User: The target is the DUF1292 domain-containing protein from Ligilactobacillus salivarius.

Target sequence: MKINFKDEKTEDIYKVGNVIKDECNILYLITTNSDGGYSVIDLSNNQVFGTYKTLEDLIMNIGDEGDKLINVEINEI

Starting nanobody, numbered sequentially along the chain: QVKLEESGGGLVQAGGSLRLSCAASGSISNIYNMGWFRQAPGKEREFVADIIVGNGNTYYADSVKGRFTIYRDNYKNTVYLQMNSLKPEDTAVYYCNAMIPGTRRRYWGQGTQVTVSS

Structure prediction before any mutation:
Amino acid sequence: MKINFKDEKTEDIYKVGNVIKDECNILYLITTNSDGGYSVIDLSNNQVFGTYKTLEDLIMNIGDEGDKLINVEINEI
Amino acid sequence: QVKLEESGGGLVQAGGSLRLSCAASGSISNIYNMGWFRQAPGKEREFVADIIVGNGNTYYADSVKGRFTIYRDNYKNTVYLQMNSLKPEDTAVYYCNAMIPGTRRRYWGQGTQVTVSS
């Protein structure tokens, strides 16, 4: 029998500075705003996807079971 | 509120082509993307193709790359899925979907059946 703690761990990936990859291979960056709150930046499309007052609101609006936390690096070329 | 109506499904032989259409009505100016998912009997709904309204970028599932093309007609608020080189494994109900900015919850159409016979 499987333990159901996995649902709680899914929320852990939505943290400031994390890059999330969805099932469509779109990359999202989680940020803070200078005046408070949080934003989700669509890195693949160079667009602000949404802005939220709390991390809980962010997770409620954008969380998806298909999302994966990925490790990324930016290289000068 | 966005309402989505699909058309263009049907029965086709393997190797054939179909074009699906999805007409959007309601609050069109607030759409972030439009796209297609599909669901075969006994399987989970899966991503097929997506077009980003703001910049026109397109995205495809690996299983359909090179065979399917998504495109949009701004004047009719309509998204199309051109499906070429169809295979029996493409058989499914195809659902149009849309997202509005700020939420990844999708508005869904009623679905259109695509059946590819061998």

All structures and binding changes here are computed predictions, and none has been confirmed by measurement.

I only have budget for edits predicted to improve binding. Does glutamate in place of Pro101, in the binder's CDR3, qualify?

Expert: It doesn't; predicted binding goes down. Either residue only grazes the target's Phe49, but the binder's Gly102 loses its backbone hydrogen bond to Phe49, Thr103 loses its bond to the target's Asn61, and Tyr59 leaves the target's Ile26. A new salt bridge from the binder's Arg106 to the target's Asp22 doesn't compensate. Glutamate may unsettle the loop, so the starting sequence remains the working design.

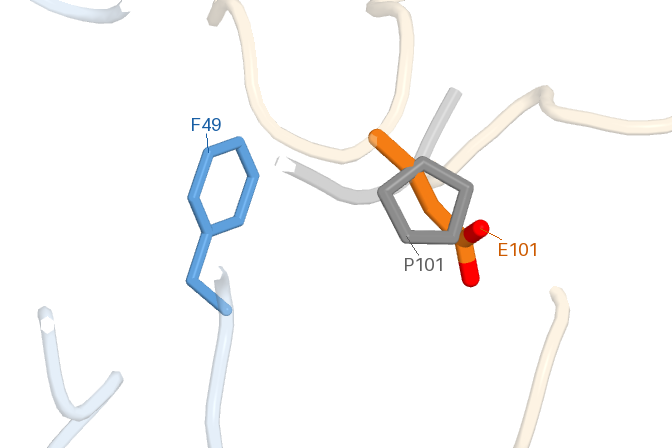
Glutamate in place of Pro101 near Phe49, with the old side chain gray, the new one orange and the target's residues blue. In every panel, a dashed line is a polar contact in that particular model; some don't hold up in repeat predictions, and the text doesn't count them.

User: If we put valine in place of Tyr59, in CDR2, does the binder hold on any differently?

Expert: Yes, it is predicted to lose hold. Tyrosine rests against the target's Ile26 and Asn45 and hydrogen-bonds to Asn45. Valine, shorter and without a hydroxyl, only brushes the target's Cys24 and Ile26. The binder's Tyr32 also loses its bond to the target's Gln47. Tyr59 stays, its reach and polar tip both apparently useful.

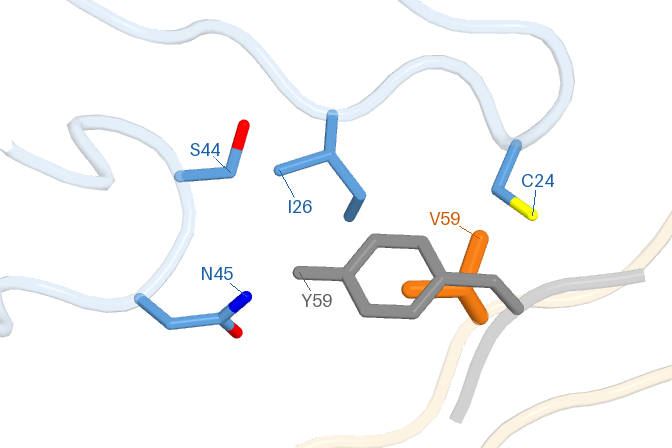
Valine in place of Tyr59, with the target's Cys24, Ile26, Ser44 and Asn45.

User: Is tryptophan in place of Pro101 likely to harm binding?

Expert: No, it is predicted to be about neutral. The large ring lies against the target's Gln47 and Phe49, where proline hardly makes contact, yet the added surface brings no clear benefit. Proline stays.

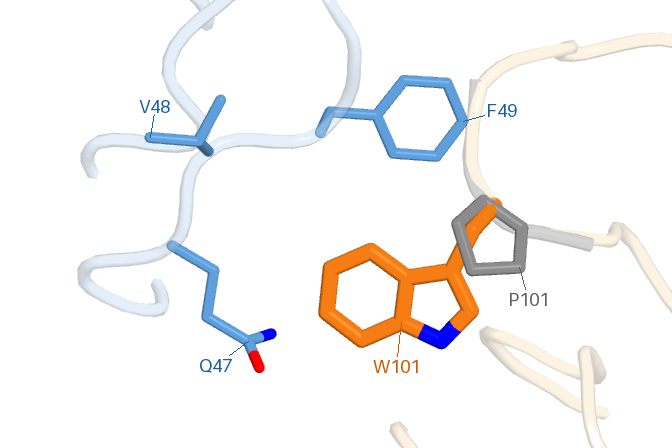
Tryptophan in place of Pro101, with the target's Gln47, Val48 and Phe49.

User: Does valine in place of Thr103, in CDR3, earn a place in the budget?

Expert: It does; predicted binding goes up. Threonine hydrogen-bonds to the backbone of the target's Asn61, while valine gives up that bond and lightly touches the target's Phe49 and Asn61. Elsewhere, the binder's Tyr59 gains a bond to the backbone of the target's Ser44. A nonpolar side chain of similar size may sit more comfortably beside the Phe49 ring. Val103 joins the working design.

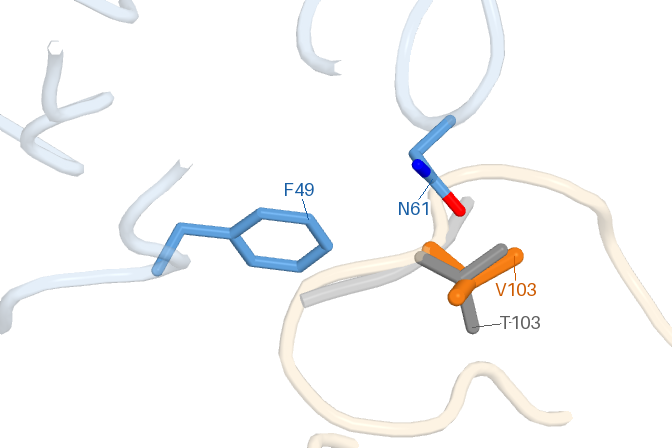
Valine in place of Thr103, with the target's Phe49 and Asn61.

User: With serine in place of Gly102, next door, does the grip change?

Expert: Yes, it is predicted to weaken greatly, and the binder has no reliable placement on the target. Glycine uses its backbone to hydrogen-bond with the backbone of the target's Phe49 and with the target's Tyr52. It can adopt angles that other residues find costly, which may matter for this close approach. Gly102 stays.

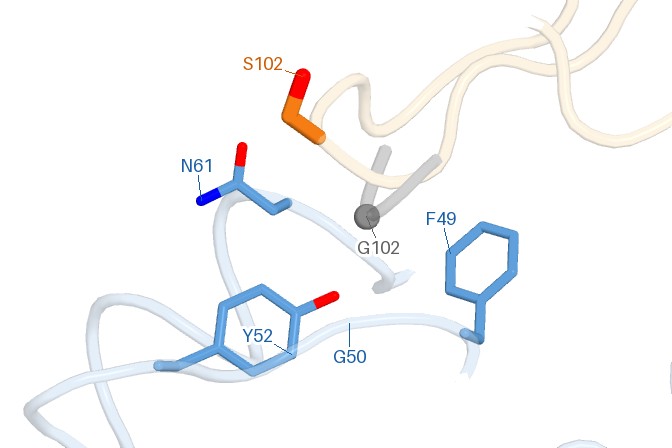
Serine in place of Gly102, laid onto the earlier design's pose, with the target's Phe49, Gly50, Tyr52 and Asn61.

User: Would glutamine in place of Gly102 be harmful?

Expert: Yes, it is predicted to harm binding. Glutamine keeps glycine's backbone bonds, leans on the target's Gly50 and Tyr52, and bonds to the backbone of the target's Thr51. The binder's Arg45 also gains a salt bridge to the target's Glu23, and Val103 settles against the target's Asn61. These gains don't explain the decline, though loop strain might. Glycine is kept.

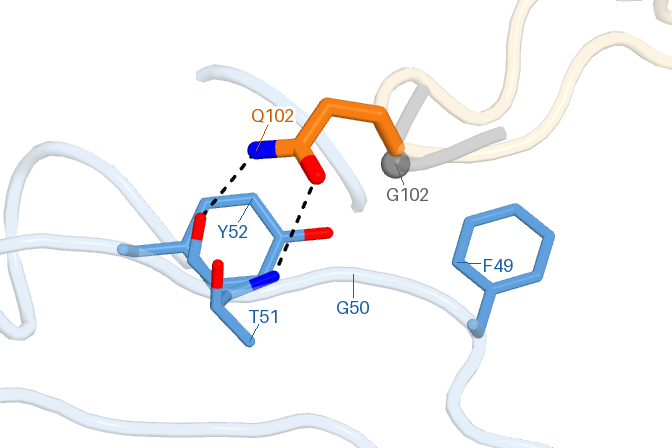
Glutamine in place of Gly102, with the target's Phe49, Gly50, Thr51 and Tyr52.

User: Is histidine in place of Arg104, also in CDR3, worth the budget?

Expert: It isn't; predicted binding falls sharply, and no dependable complex emerges. Arginine forms salt bridges with the target's Asp22 and Asp67, lies against its Tyr28, Phe49 and Ile62, and hydrogen-bonds to the backbone at its Asn61 and Ile62. Histidine is shorter and mostly uncharged, so it probably cannot both span the hydrophobic surface and pair with the aspartates. Arg104 stays.

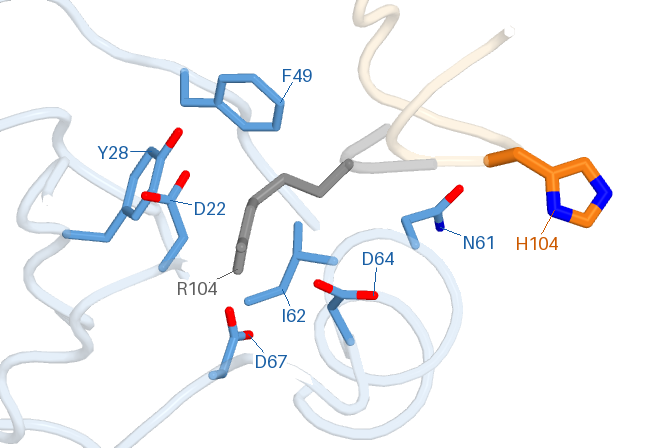
Histidine in place of Arg104, laid onto the earlier design's pose, with the target's Asp22, Tyr28, Phe49, Ile62 and Asp67.

User: If we swap in histidine in place of Gly54, in CDR2, is the hold any different?

Expert: Not really; it is predicted to be much the same. Glycine only skims the target's Gln47, whereas histidine rests on it and hydrogen-bonds to it, and the binder's Tyr32 presses against it too. But the binder's Asn55 loses its bond to the backbone of the target's Asn45, so the changes may cancel. The working design keeps glycine.

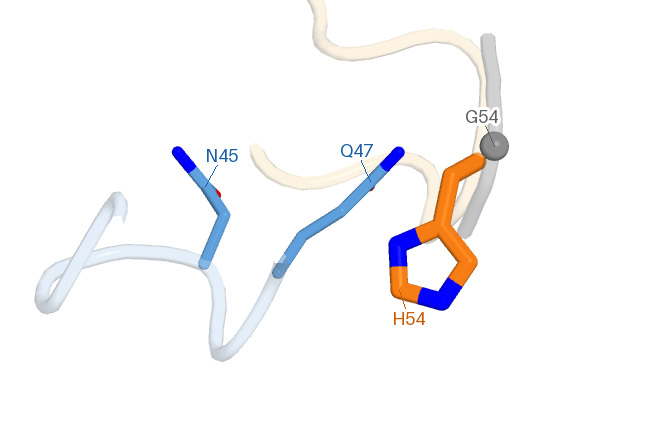
Histidine in place of Gly54, with the target's Asn45 and Gln47.

User: Is asparagine in place of Gly102 likely to do harm?

Expert: Yes, the prediction is weaker binding, although the backbone bonds to the target's Phe49 and Tyr52 survive. Since serine, the smallest replacement, fares worst, bulk alone is a poor explanation. The loop more plausibly depends on glycine's backbone freedom, and Gly102 remains.

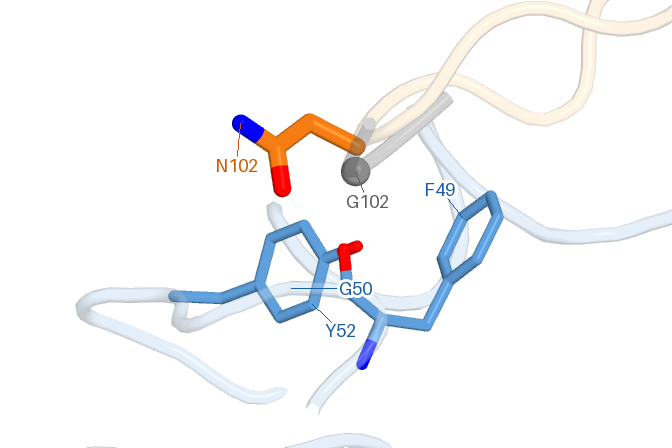
Asparagine in place of Gly102, with the target's Phe49, Gly50 and Tyr52.

User: Does phenylalanine in place of Arg106, in CDR3, qualify for the budget?

Expert: It doesn't; computed binding goes down. Arginine sits at the fringe, just touching the target's Asp22 and Cys24, and phenylalanine finds no lasting contact. The binder's Tyr59 also loses its bond to the target's Ser44 and its packing against Asn45. A positive charge may help near this acidic surface even without a firm salt bridge. Arg106 stays.

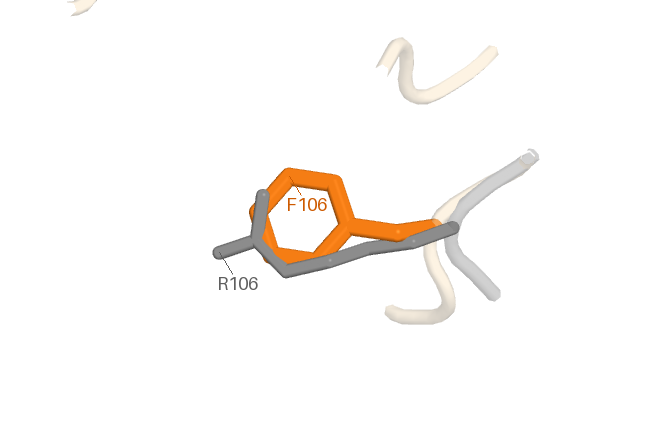
Phenylalanine in place of Arg106, with the old binder laid onto the new pose and no target residue close enough to be drawn.

User: Does isoleucine in place of Arg106 alter the hold?

Expert: Yes, the predicted hold is far weaker. Isoleucine likewise has no stable contact with the target, and the binder's Tyr32 stops resting against the target's Asp42. Losing the charge fits both results at this position, but the contacts don't explain why isoleucine costs so much more. Arginine is kept.

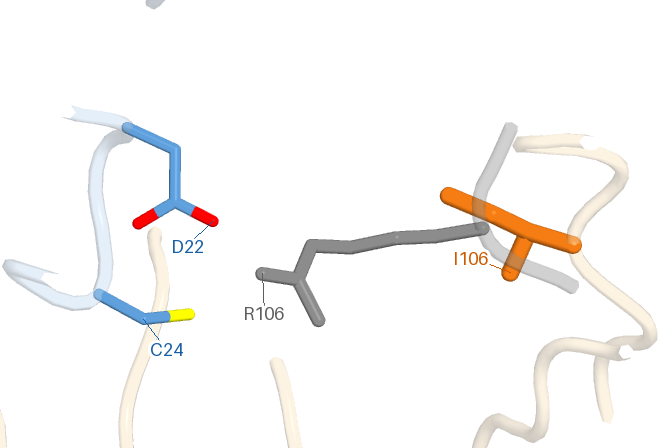
Isoleucine in place of Arg106, with the target's Asp22 and Cys24.

User: Is serine in place of Arg104 likely to hurt?

Expert: Yes, it is predicted to hurt badly, leaving no trustworthy binding arrangement. Serine has neither the charge to pair with the target's Asp22 and Asp67 nor the length to cover its Tyr28, Phe49 and Ile62. Together with histidine, this suggests that Arg104 is an anchor, and it stays.

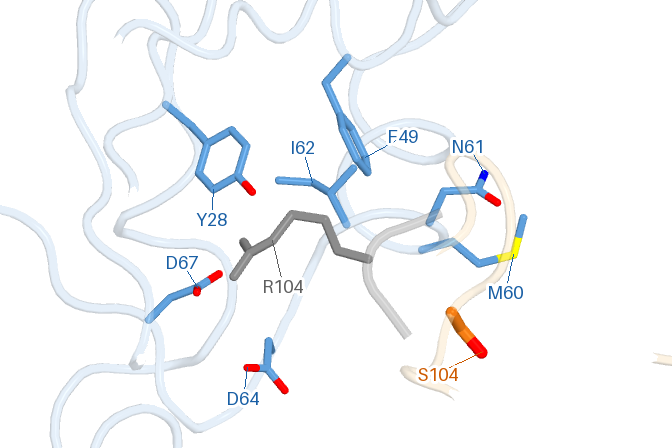
Serine in place of Arg104, laid onto the earlier design's pose, with the target's Tyr28, Phe49, Ile62, Asp64 and Asp67.

User: Should the budget cover leucine in place of Ile52, in CDR2?

Expert: No; predicted binding goes down. Both side chains sit against the target's Asn45, so the contacts don't account for the difference. Leucine's different branching may fit less well while offering this polar patch no hydrogen bond. The edit is dropped.

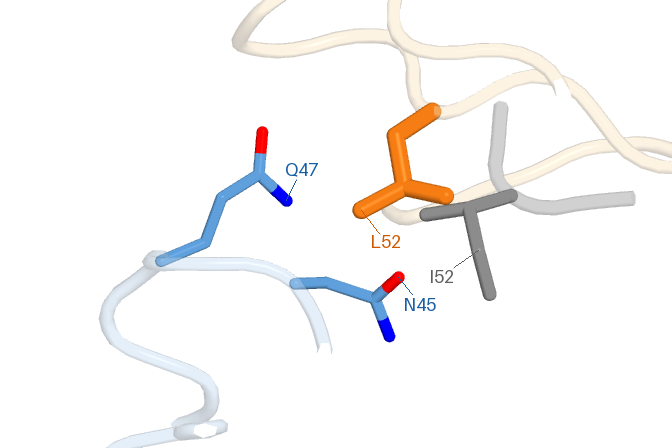
Leucine in place of Ile52, with the target's Asn45 and Gln47.

User: With tryptophan in place of Val103, does the binder hold on differently?

Expert: Yes, it is predicted to lose much of its hold, and its position on the target becomes uncertain. Valine makes only light contact with the target's Phe49 and Asn61, but it lies between the binder's Gly102 and Arg104. A bulky ring could plausibly keep those neighbors from seating. Val103 stays.

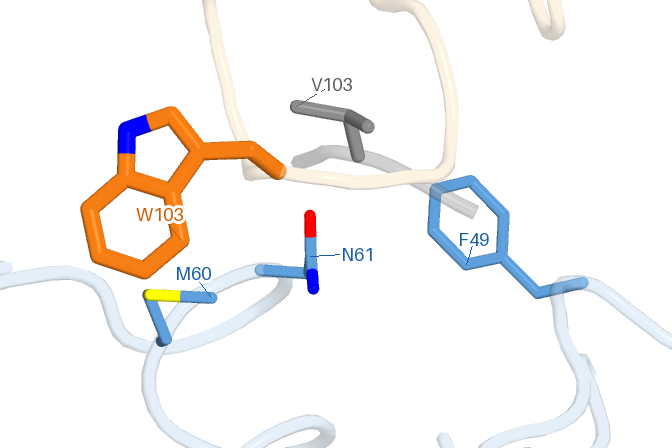
Tryptophan in place of Val103, laid onto the earlier design's pose, with the target's Phe49, Met60 and Asn61.

User: Is asparagine in place of Ile52 likely to be harmful?

Expert: No, it is predicted to be beneficial. Asparagine keeps the packing against the target's Asn45 and adds a hydrogen bond to its Gln47. The binder's Tyr32 also settles against Gln47, and Tyr59 against the target's Ser44. An amide seems to suit these polar neighbors better than isoleucine or leucine does. Asn52 joins Val103 in the working design.

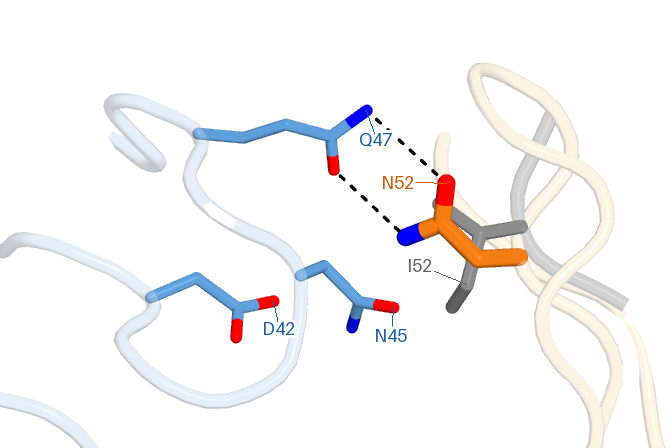
Asparagine in place of Ile52, with the target's Asp42, Asn45 and Gln47.

User: Does leucine in place of Asn57, also in CDR2, make the budget?

Expert: It doesn't; binding is expected to drop. Asparagine hydrogen-bonds to the target's Asn45, while leucine cannot and merely brushes the target's Ser44 and Asn45. This loop again appears to favor a polar partner, so Asn57 stays.

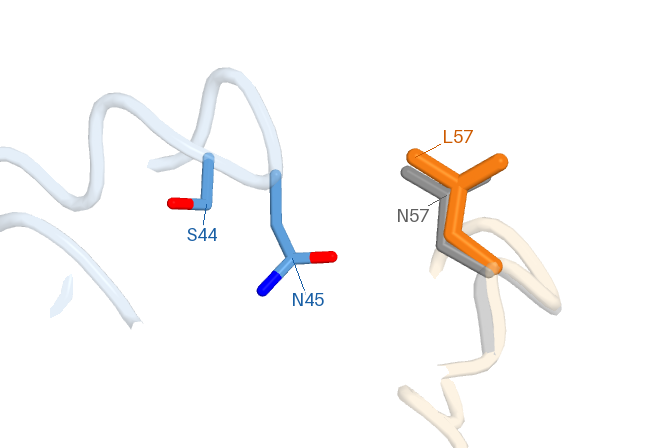
Leucine in place of Asn57, with the target's Ser44 and Asn45.

User: If we put phenylalanine in place of Ile100, in CDR3, does the hold change?

Expert: Yes, it is predicted to hold on better. Phenylalanine, like isoleucine, has only glancing contact with the target's Phe49, but the binder's neighboring Met99 now rests against that ring. The benefit may be indirect, through the shape of the loop. Phe100 joins the working design.

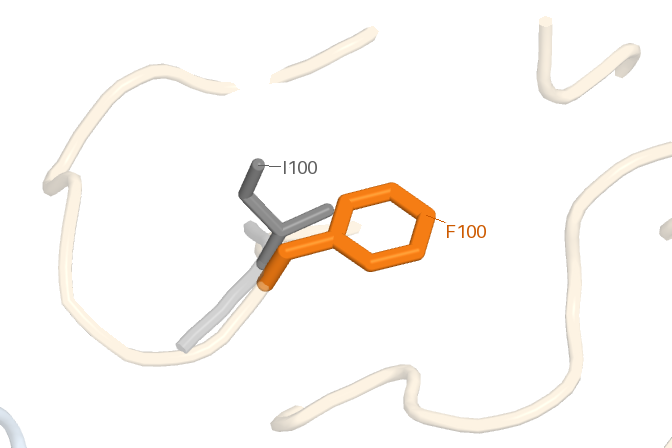
Phenylalanine in place of Ile100, with no target residue close enough to be drawn.

User: Which design is best overall, and what does this target want from a binder?

Expert: The best carries Asn52, Phe100 and Val103. It is predicted to bind far better than the starting nanobody, and its interface is modelled with confidence.

Final sequence: QVKLEESGGGLVQAGGSLRLSCAASGSISNIYNMGWFRQAPGKEREFVADINVGNGNTYYADSVKGRFTIYRDNYKNTVYLQMNSLKPEDTAVYYCNAMFPGVRRRYWGQGTQVTVSS

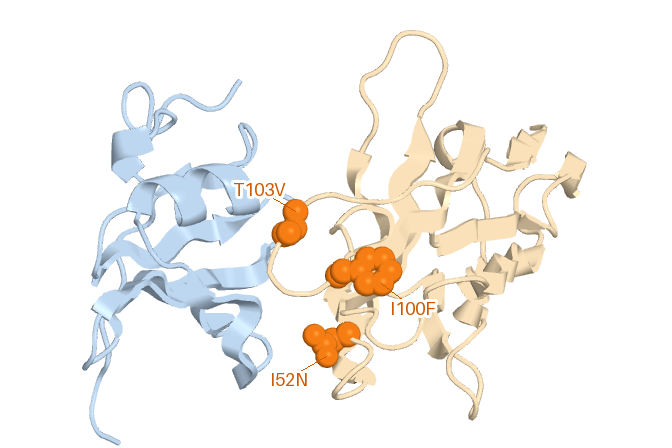
The whole final complex, with the target pale blue, the binder pale orange and the side chains that differ from the start as orange spheres.

In CDR3, the predictions favor arginine at 104, long enough to cross the target's Tyr28, Phe49 and Ile62 and charged to meet its Asp22 and Asp67. They favor glycine at 102 for backbone bonding to the target's Phe49 and Tyr52, a compact nonpolar residue at 103, and phenylalanine at 100, which may help Met99 reach the target's Phe49. Arginine is also preferred at 106, despite its light contact.

Around the target's Asp42, Ser44, Asn45 and Gln47, they favor hydrogen-bonding side chains, supplied by the binder's Asn52, Asn55, Asn57, Tyr59 and CDR1 Tyr32. The binder's framework residues Phe37 and Phe47 cover the target's Cys24, with Phe37 also meeting Glu23, though neither phenylalanine is varied here.

The predictions argue against replacing the binder's Gly102 or Arg104, and against glutamate at 101, bulk at 103, hydrophobic residues at 106, leucine at 52 or 57, and a short side chain at 59. Extra contacts alone, as with tryptophan at 101, histidine at 54 or glutamine at 102, do not ensure better predicted binding.